# Fitting a minibinder to a mixed surface on a bacterial dehydrogenase

How does a small protein cover greasy side chains without stranding the charges beside them? That is the problem at this site on a bacterial dehydrogenase, where methionine, isoleucine and phenylalanine lie close to lysine and aspartate. Our binder has 63 residues. Nothing here comes from an experiment: the structures and all effects on binding are computed.

The target: MKKSILIVLIAFGFNSFSQAQGKQNNKTNSNNTLNLKKMNDQKNETQSFNEYQEVLKALQPYIKSAKTGDGKLSRSAFYDHADIIGSMNGKYIHQTADQFGKDLSSFGASENVQHHVAWIDISGPAAAAKVEFIDWLGFRFTDFFVLYKKNGEWKISGKVYDSHSQN

The starting binder: SKFEQNAPDMSDAQLKAMAVYSNIFLDNPDDYGVTPEEYEENQEDLRVVEAELKKRGVTYEYK

Structure prediction before any mutation:
Amino acid sequence: MKKSILIVLIAFGFNSFSQAQGKQNNKTNSNNTLNLKKMNDQKNETQSFNEYQEVLKALQPYIKSAKTGDGKLSRSAFYDHADIIGSMNGKYIHQTADQFGKDLSSFGASENVQHHVAWIDISGPAAAAKVEFIDWLGFRFTDFFVLYKKNGEWKISGKVYDSHSQN
Amino acid sequence: SKFEQNAPDMSDAQLKAMAVYSNIFLDNPDDYGVTPEEYEENQEDLRVVEAELKKRGVTYEYK
């Protein structure tokens, strides 16, 4: 009786996927089915956590470069074809990742920059991320990234940004 | 210029960044939809930023 009540709440999701299997008697213990779901859920959460950490790691060269002014480090986070498009002083700016890296090296460090990874969203080999920066070159930046996983490695395929410099 | 009062308080890195981005605007007026008024404003901003950099003995690169 108690097992049946608990299983009913969880089994709704199982019934959605297994209902096409015909009308055989379920000889399997409901506890065994519930235990398999818990194991699969934990494995899926571990894989999702690991993938999140890999994307976060792929963002780190760019994020660290904001503080250090290391344009080669910044460049290493991007694919060769990547574009950086955004707003500076209310004006449209378009740069390649290579040009941005060279410019960053010439600007120098932002010792007091702080960042916040607001979210990462992952679907298979594709990802998007939002990173906020405060005190980078005296500005606040909101950066949106798109990333792709190729041959086991995440890299940035594009960045769009707002510098909040309209004000 | 909006930088005339604030440029002395800006870091070298910030001044260099503003100089580079001002040059990007000025080199691409048609591609960025820059009005004549915006163009003139950016010219003045660049002059103010460059004057402050020169006063500090700091150079910047733009190519």

At the start, the binder's second helix lies against target Met88, Ile93, Phe107 and Phe139, while its third helix forms a salt bridge with target Lys91. Every substitution is in the binder, and each mutant is built from and compared with the running best.

## Phenylalanine 25 to leucine

Changing phenylalanine 25 to leucine is computed to be strongly favorable. On the second helix, the ring rests against target Lys91 and Ile93, whereas leucine only grazes Lys91. The binder shifts: its Lys2, Phe3 and Met10 reach target Gly90, Lys91 and Asn89, respectively, while its Gln14 and Lys16 give up contacts. The benefit may come from this repositioning. Leu25 is carried forward.

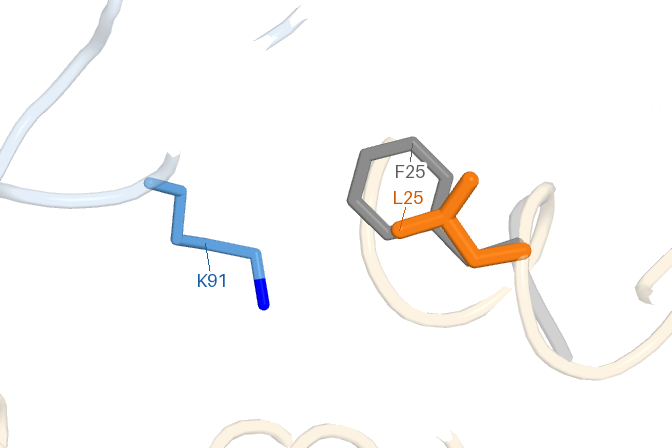
Phenylalanine 25 to leucine beside target Lys91, with the old side chain gray, the new one orange and the target's residues blue. The close-ups each come from a single predicted structure, whose polar contacts are dashed; the text follows the consensus of the predictions, so the two can differ.

## Alanine 17 to valine, isoleucine 24 to phenylalanine, aspartate 31 to leucine, aspartate 45 to tryptophan

Together, these are computed to be strongly unfavorable. The original residues meet target Phe107, Asp103, Gln99 and Lys91, respectively, the last through a salt bridge that tryptophan cannot make. The mutant has no reliable placement, so we cannot single out a cause.

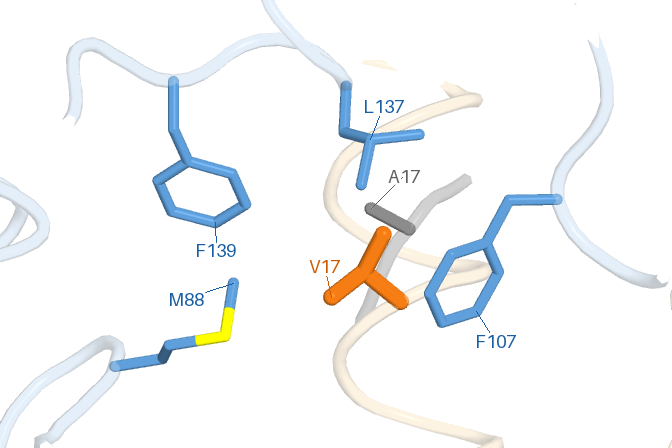
Alanine 17 to valine, with target Met88, Phe107, Leu137 and Phe139.

## Phenylalanine 3 to methionine, tyrosine 21 to leucine

This pair is computed to be favorable. In the first helix, Met3 only brushes target Asn89, where phenylalanine leaned on Asn89 and Lys91. In the second, Leu21 keeps tyrosine's contacts with target Lys91, Ile93 and Phe107 and adds Met88. Leucine may fit this largely nonpolar patch better, though neither substitution is tested alone. Both enter the running best.

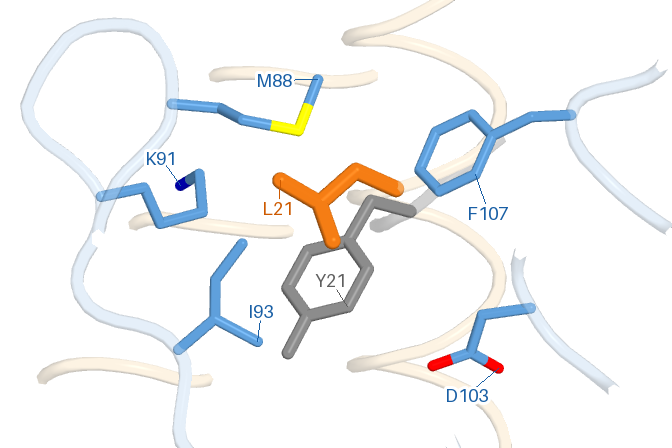
Tyrosine 21 to leucine among target Met88, Lys91, Ile93, Asp103 and Phe107.

## Methionine 10 to asparagine, glutamine 14 to histidine, alanine 17 to phenylalanine, leucine 21 to isoleucine

The computed effect of these four is strongly unfavorable. In the running best, Met10 touches target Asn89, Gln14 hydrogen-bonds to the backbone of target Gly138, and Ala17 and Leu21 both meet target Phe107. A ring at position 17 could crowd the interface, but without a dependable structure that remains a guess.

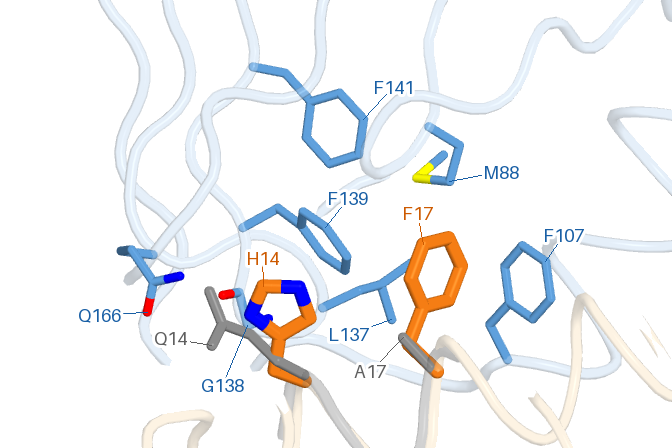
Glutamine 14 to histidine and alanine 17 to phenylalanine, near target Phe107, Gly138 and Phe139.

## Aspartate 9 to valine, glutamate 61 to lysine

This mutant is computed to be about neutral, and the running best stands. Position 9, in the first helix, has no lasting target contact with either side chain. Loop position 61 loses only a glancing touch on target Ser106.

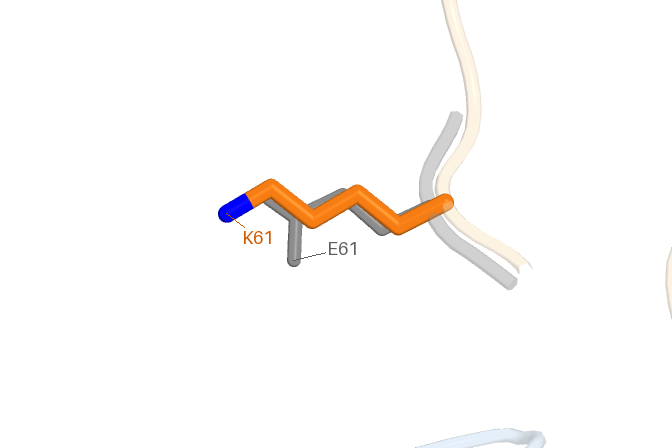
Glutamate 61 to lysine, with no target residue near enough to draw.

## Aspartate 9 to valine, valine 20 to isoleucine

Little change is computed for this pair, and neither is kept. Position 9 still makes no stable contact. On the second helix, Ile20 lies against target Ser106 and Phe107, just as valine does.

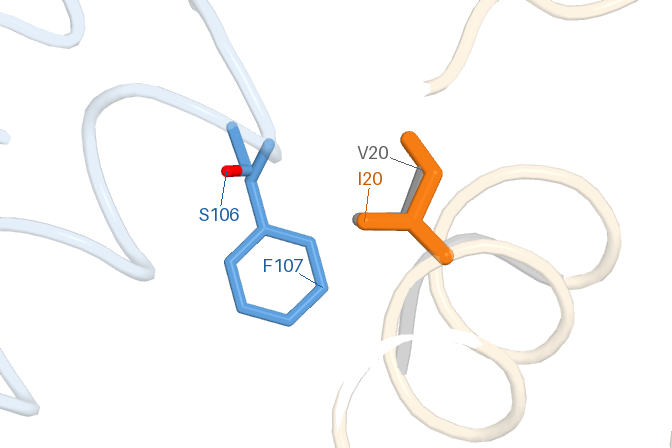
Valine 20 to isoleucine beside target Ser106 and Phe107.

## Aspartate 31 to tryptophan

Taking aspartate 31 to tryptophan is computed to be strongly unfavorable. This loop residue keeps its backbone hydrogen bond to target Gln99, and the ring adds packing against target Gln99 and Lys102. The contacts do not explain the result; perhaps the loop prefers a small or acidic residue.

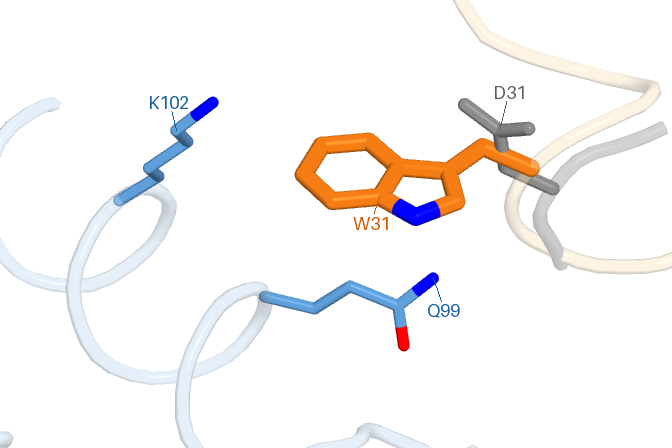
Aspartate 31 to tryptophan, with target Gln99 and Lys102.

## Valine 20 to isoleucine

On its own, valine 20 to isoleucine is computed to be essentially neutral. Both side chains cover target Ser106 and Phe107, so the extra carbon finds no new partner. The running best is unchanged.

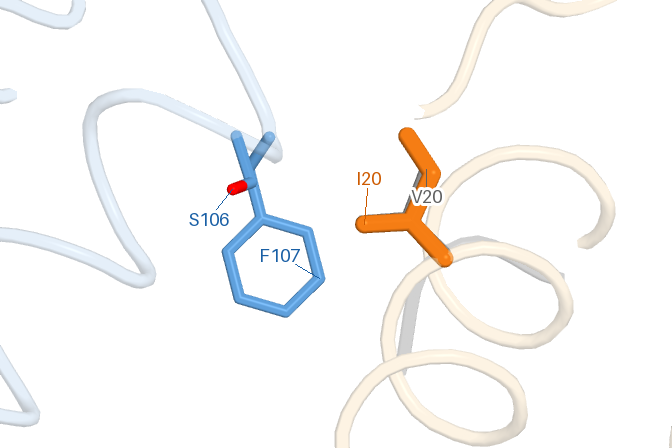
Valine 20 to isoleucine, with target Ser106 and Phe107.

## Glutamate 61 to histidine

This substitution is computed to make no real difference and is not kept. Histidine skims target Ser106 as glutamate does, which suggests that the charge here matters little.

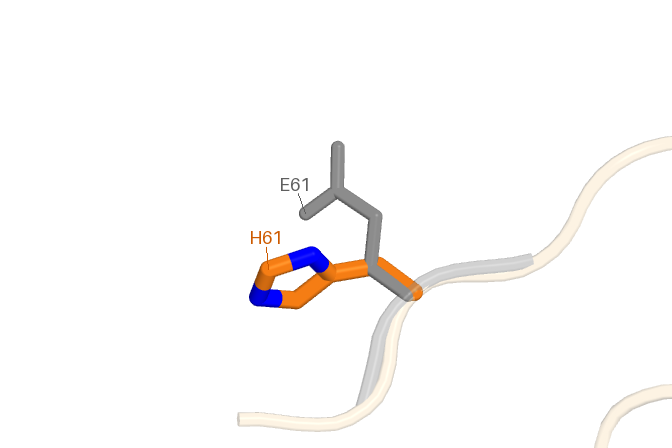
Glutamate 61 to histidine, with no target residue in drawing range.

## Valine 20 to isoleucine, leucine 21 to arginine, leucine 25 to phenylalanine, glutamate 61 to lysine

The combination is computed to be favorable, and all four are carried forward. Arg21 gives up target Met88 and Lys91, keeps Ile93 and Phe107, and forms a salt bridge with target Asp103. Arginine suits such a boundary, having a hydrocarbon stem and a charged tip. Phe25 regains target Ile93, while binder Tyr32 and Asn42 pick up target Asp103 and Lys91, respectively.

Ile20 keeps valine's partners and Lys61 has no steady one. Both were neutral earlier, so positions 21 and 25 are the likelier contributors, though we cannot separate them. Since leucine was preferred at 25 alongside Tyr21, the choice there may depend on its neighbors.

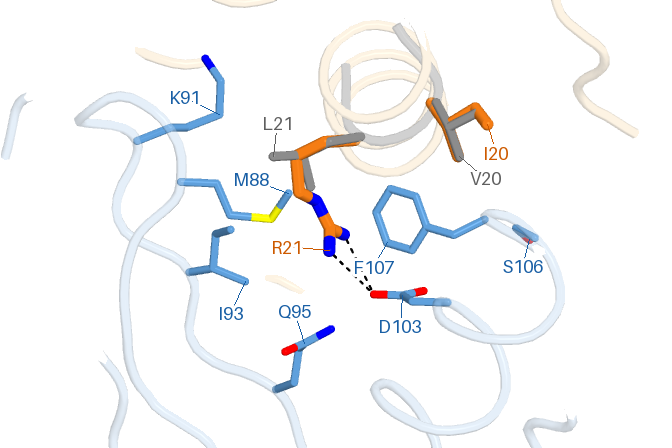
Leucine 21 to arginine and valine 20 to isoleucine, near target Ile93, Asp103, Ser106 and Phe107.

## Methionine 3 to threonine, tyrosine 32 to serine

These two are computed to be strongly unfavorable. Thr3 gains a hydrogen bond to target Asn89. In the loop, however, Tyr32 lies against target Gln99 and Asp103 and hydrogen-bonds to the latter, and serine holds none of this. Losing the ring is a plausible cause, although it is not isolated.

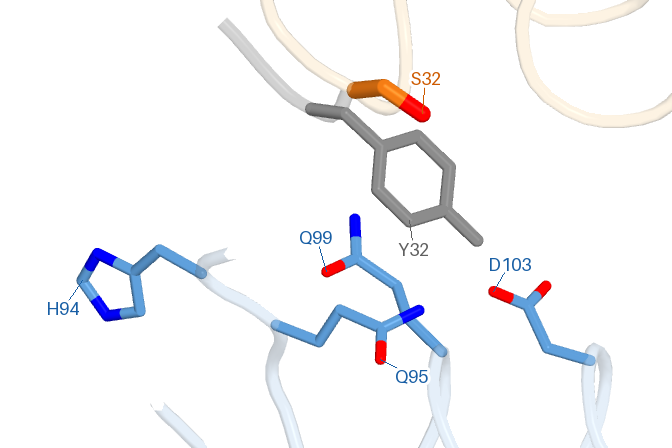
Tyrosine 32 to serine, with target His94, Gln95, Gln99 and Asp103.

## Methionine 18 to arginine, phenylalanine 25 to tyrosine

Here the computed outcome is strongly unfavorable. Binder Met18 nestles among target Met88, Asn89, Lys91 and Phe139, and Phe25 covers target Lys91 and Ile93. Adding a charge and a hydroxyl may disturb that packing, but the mutant cannot be placed with confidence.

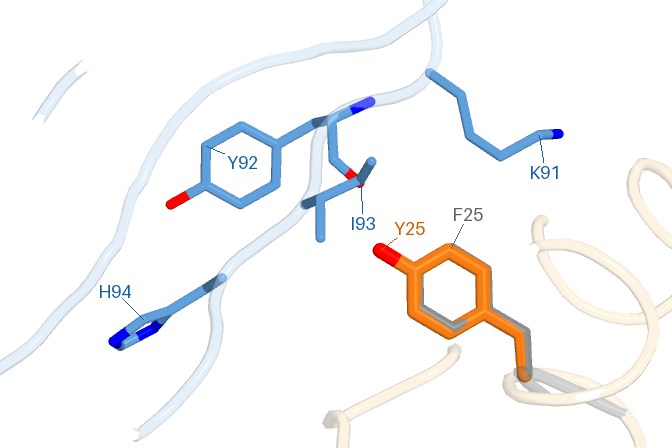
Phenylalanine 25 to tyrosine, overlaid on the earlier pose, beside target Lys91, Tyr92, Ile93 and His94.

## Alanine 17 to lysine

Alanine 17 to lysine is computed to be strongly unfavorable. Alanine touches only target Phe107, while lysine also reaches Met88, Leu137 and Phe139. All are nonpolar, so the likely cost is a bulky, charged group with no partner to replace water.

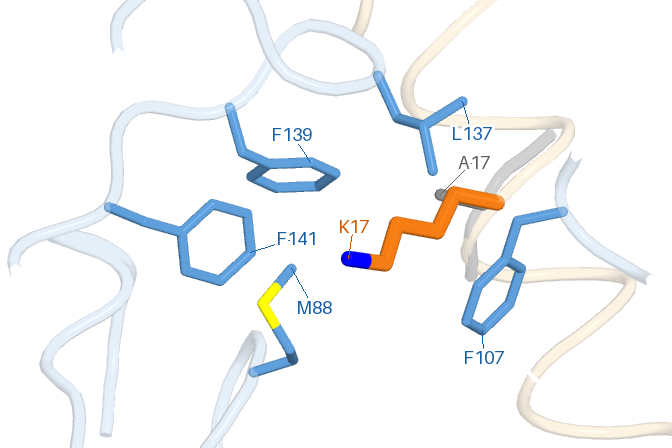
Alanine 17 to lysine among target Met88, Phe107, Leu137, Phe139 and Phe141.

## Isoleucine 24 to lysine, tyrosine 32 to asparagine

A strongly unfavorable effect is computed for this pair. Both original residues press against target Asp103. Lysine might seem a natural partner for that acid, but no trustworthy arrangement emerges, and either substitution could be responsible.

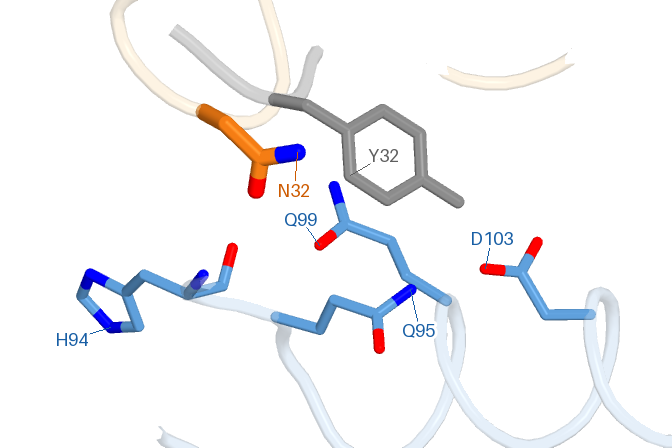
Tyrosine 32 to asparagine, with target His94, Gln95, Gln99 and Asp103.

## Isoleucine 24 to arginine

This mutant is computed to be strongly unfavorable. Where isoleucine simply rests on target Asp103, arginine adds a salt bridge to it and a hydrogen bond to target Ser106. Yet binder Met18 and Phe25 lose target Lys91, and binder Arg21 loses target Ile93. The new polar contacts seem to come at the expense of packing along the helix.

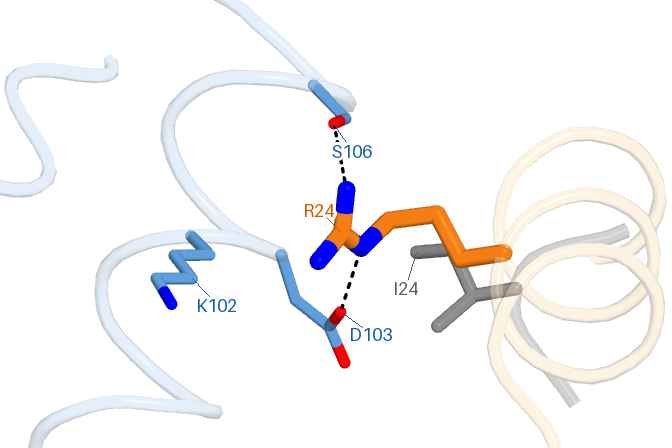
Isoleucine 24 to arginine beside target Lys102, Asp103 and Ser106.

## Alanine 17 to serine

Changing alanine 17 to serine is computed to be roughly neutral, so alanine stays. Serine keeps target Phe107 and adds contact with target Leu137, including a hydrogen bond to its backbone. That bond may just repay the cost of taking a hydroxyl out of water.

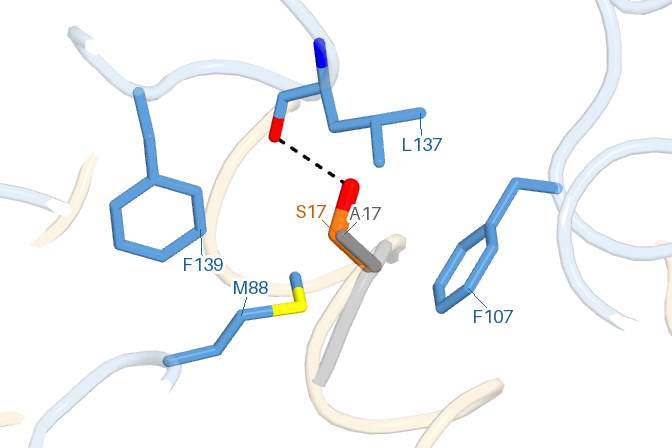
Alanine 17 to serine, with target Met88, Phe107, Leu137 and Phe139.

## What this target wants

The best design overall: SKMEQNAPDMSDAQLKAMAIRSNIFLDNPDDYGVTPEEYEENQEDLRVVEAELKKRGVTYKYK

It differs from the start by phenylalanine 3 to methionine, valine 20 to isoleucine, tyrosine 21 to arginine and glutamate 61 to lysine. It is computed to be far more favorable, with a confidently predicted interface.

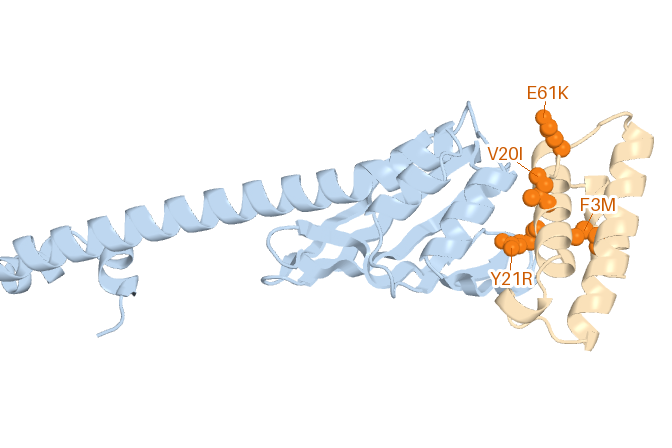
The final complex, with the target pale blue, the binder pale orange and side chains that differ from the start as orange spheres.

The predictions favor an interface carried by the binder's second helix: a small residue at 17 against target Phe107, methionine at 18 by target Met88 and Phe139, valine or isoleucine at 20, and isoleucine at 24. They favor Arg21, spanning the nonpolar patch and target Asp103, in company with Phe25. Around this core, binder Gln14, Asp31 and Tyr32 hydrogen-bond to target Gly138, Gln99 and Asp103, respectively, and binder Asn42 and Asp45 hold target Lys91. Binder positions 9 and 61 appear tolerant.

The predictions argue against lysine at 17, arginine at 24 and tryptophan at 31 and, less directly, against charging position 18 or shrinking Tyr32. On this surface, extra contacts are not enough to improve predicted binding; a side chain also has to suit its surroundings and its neighbors.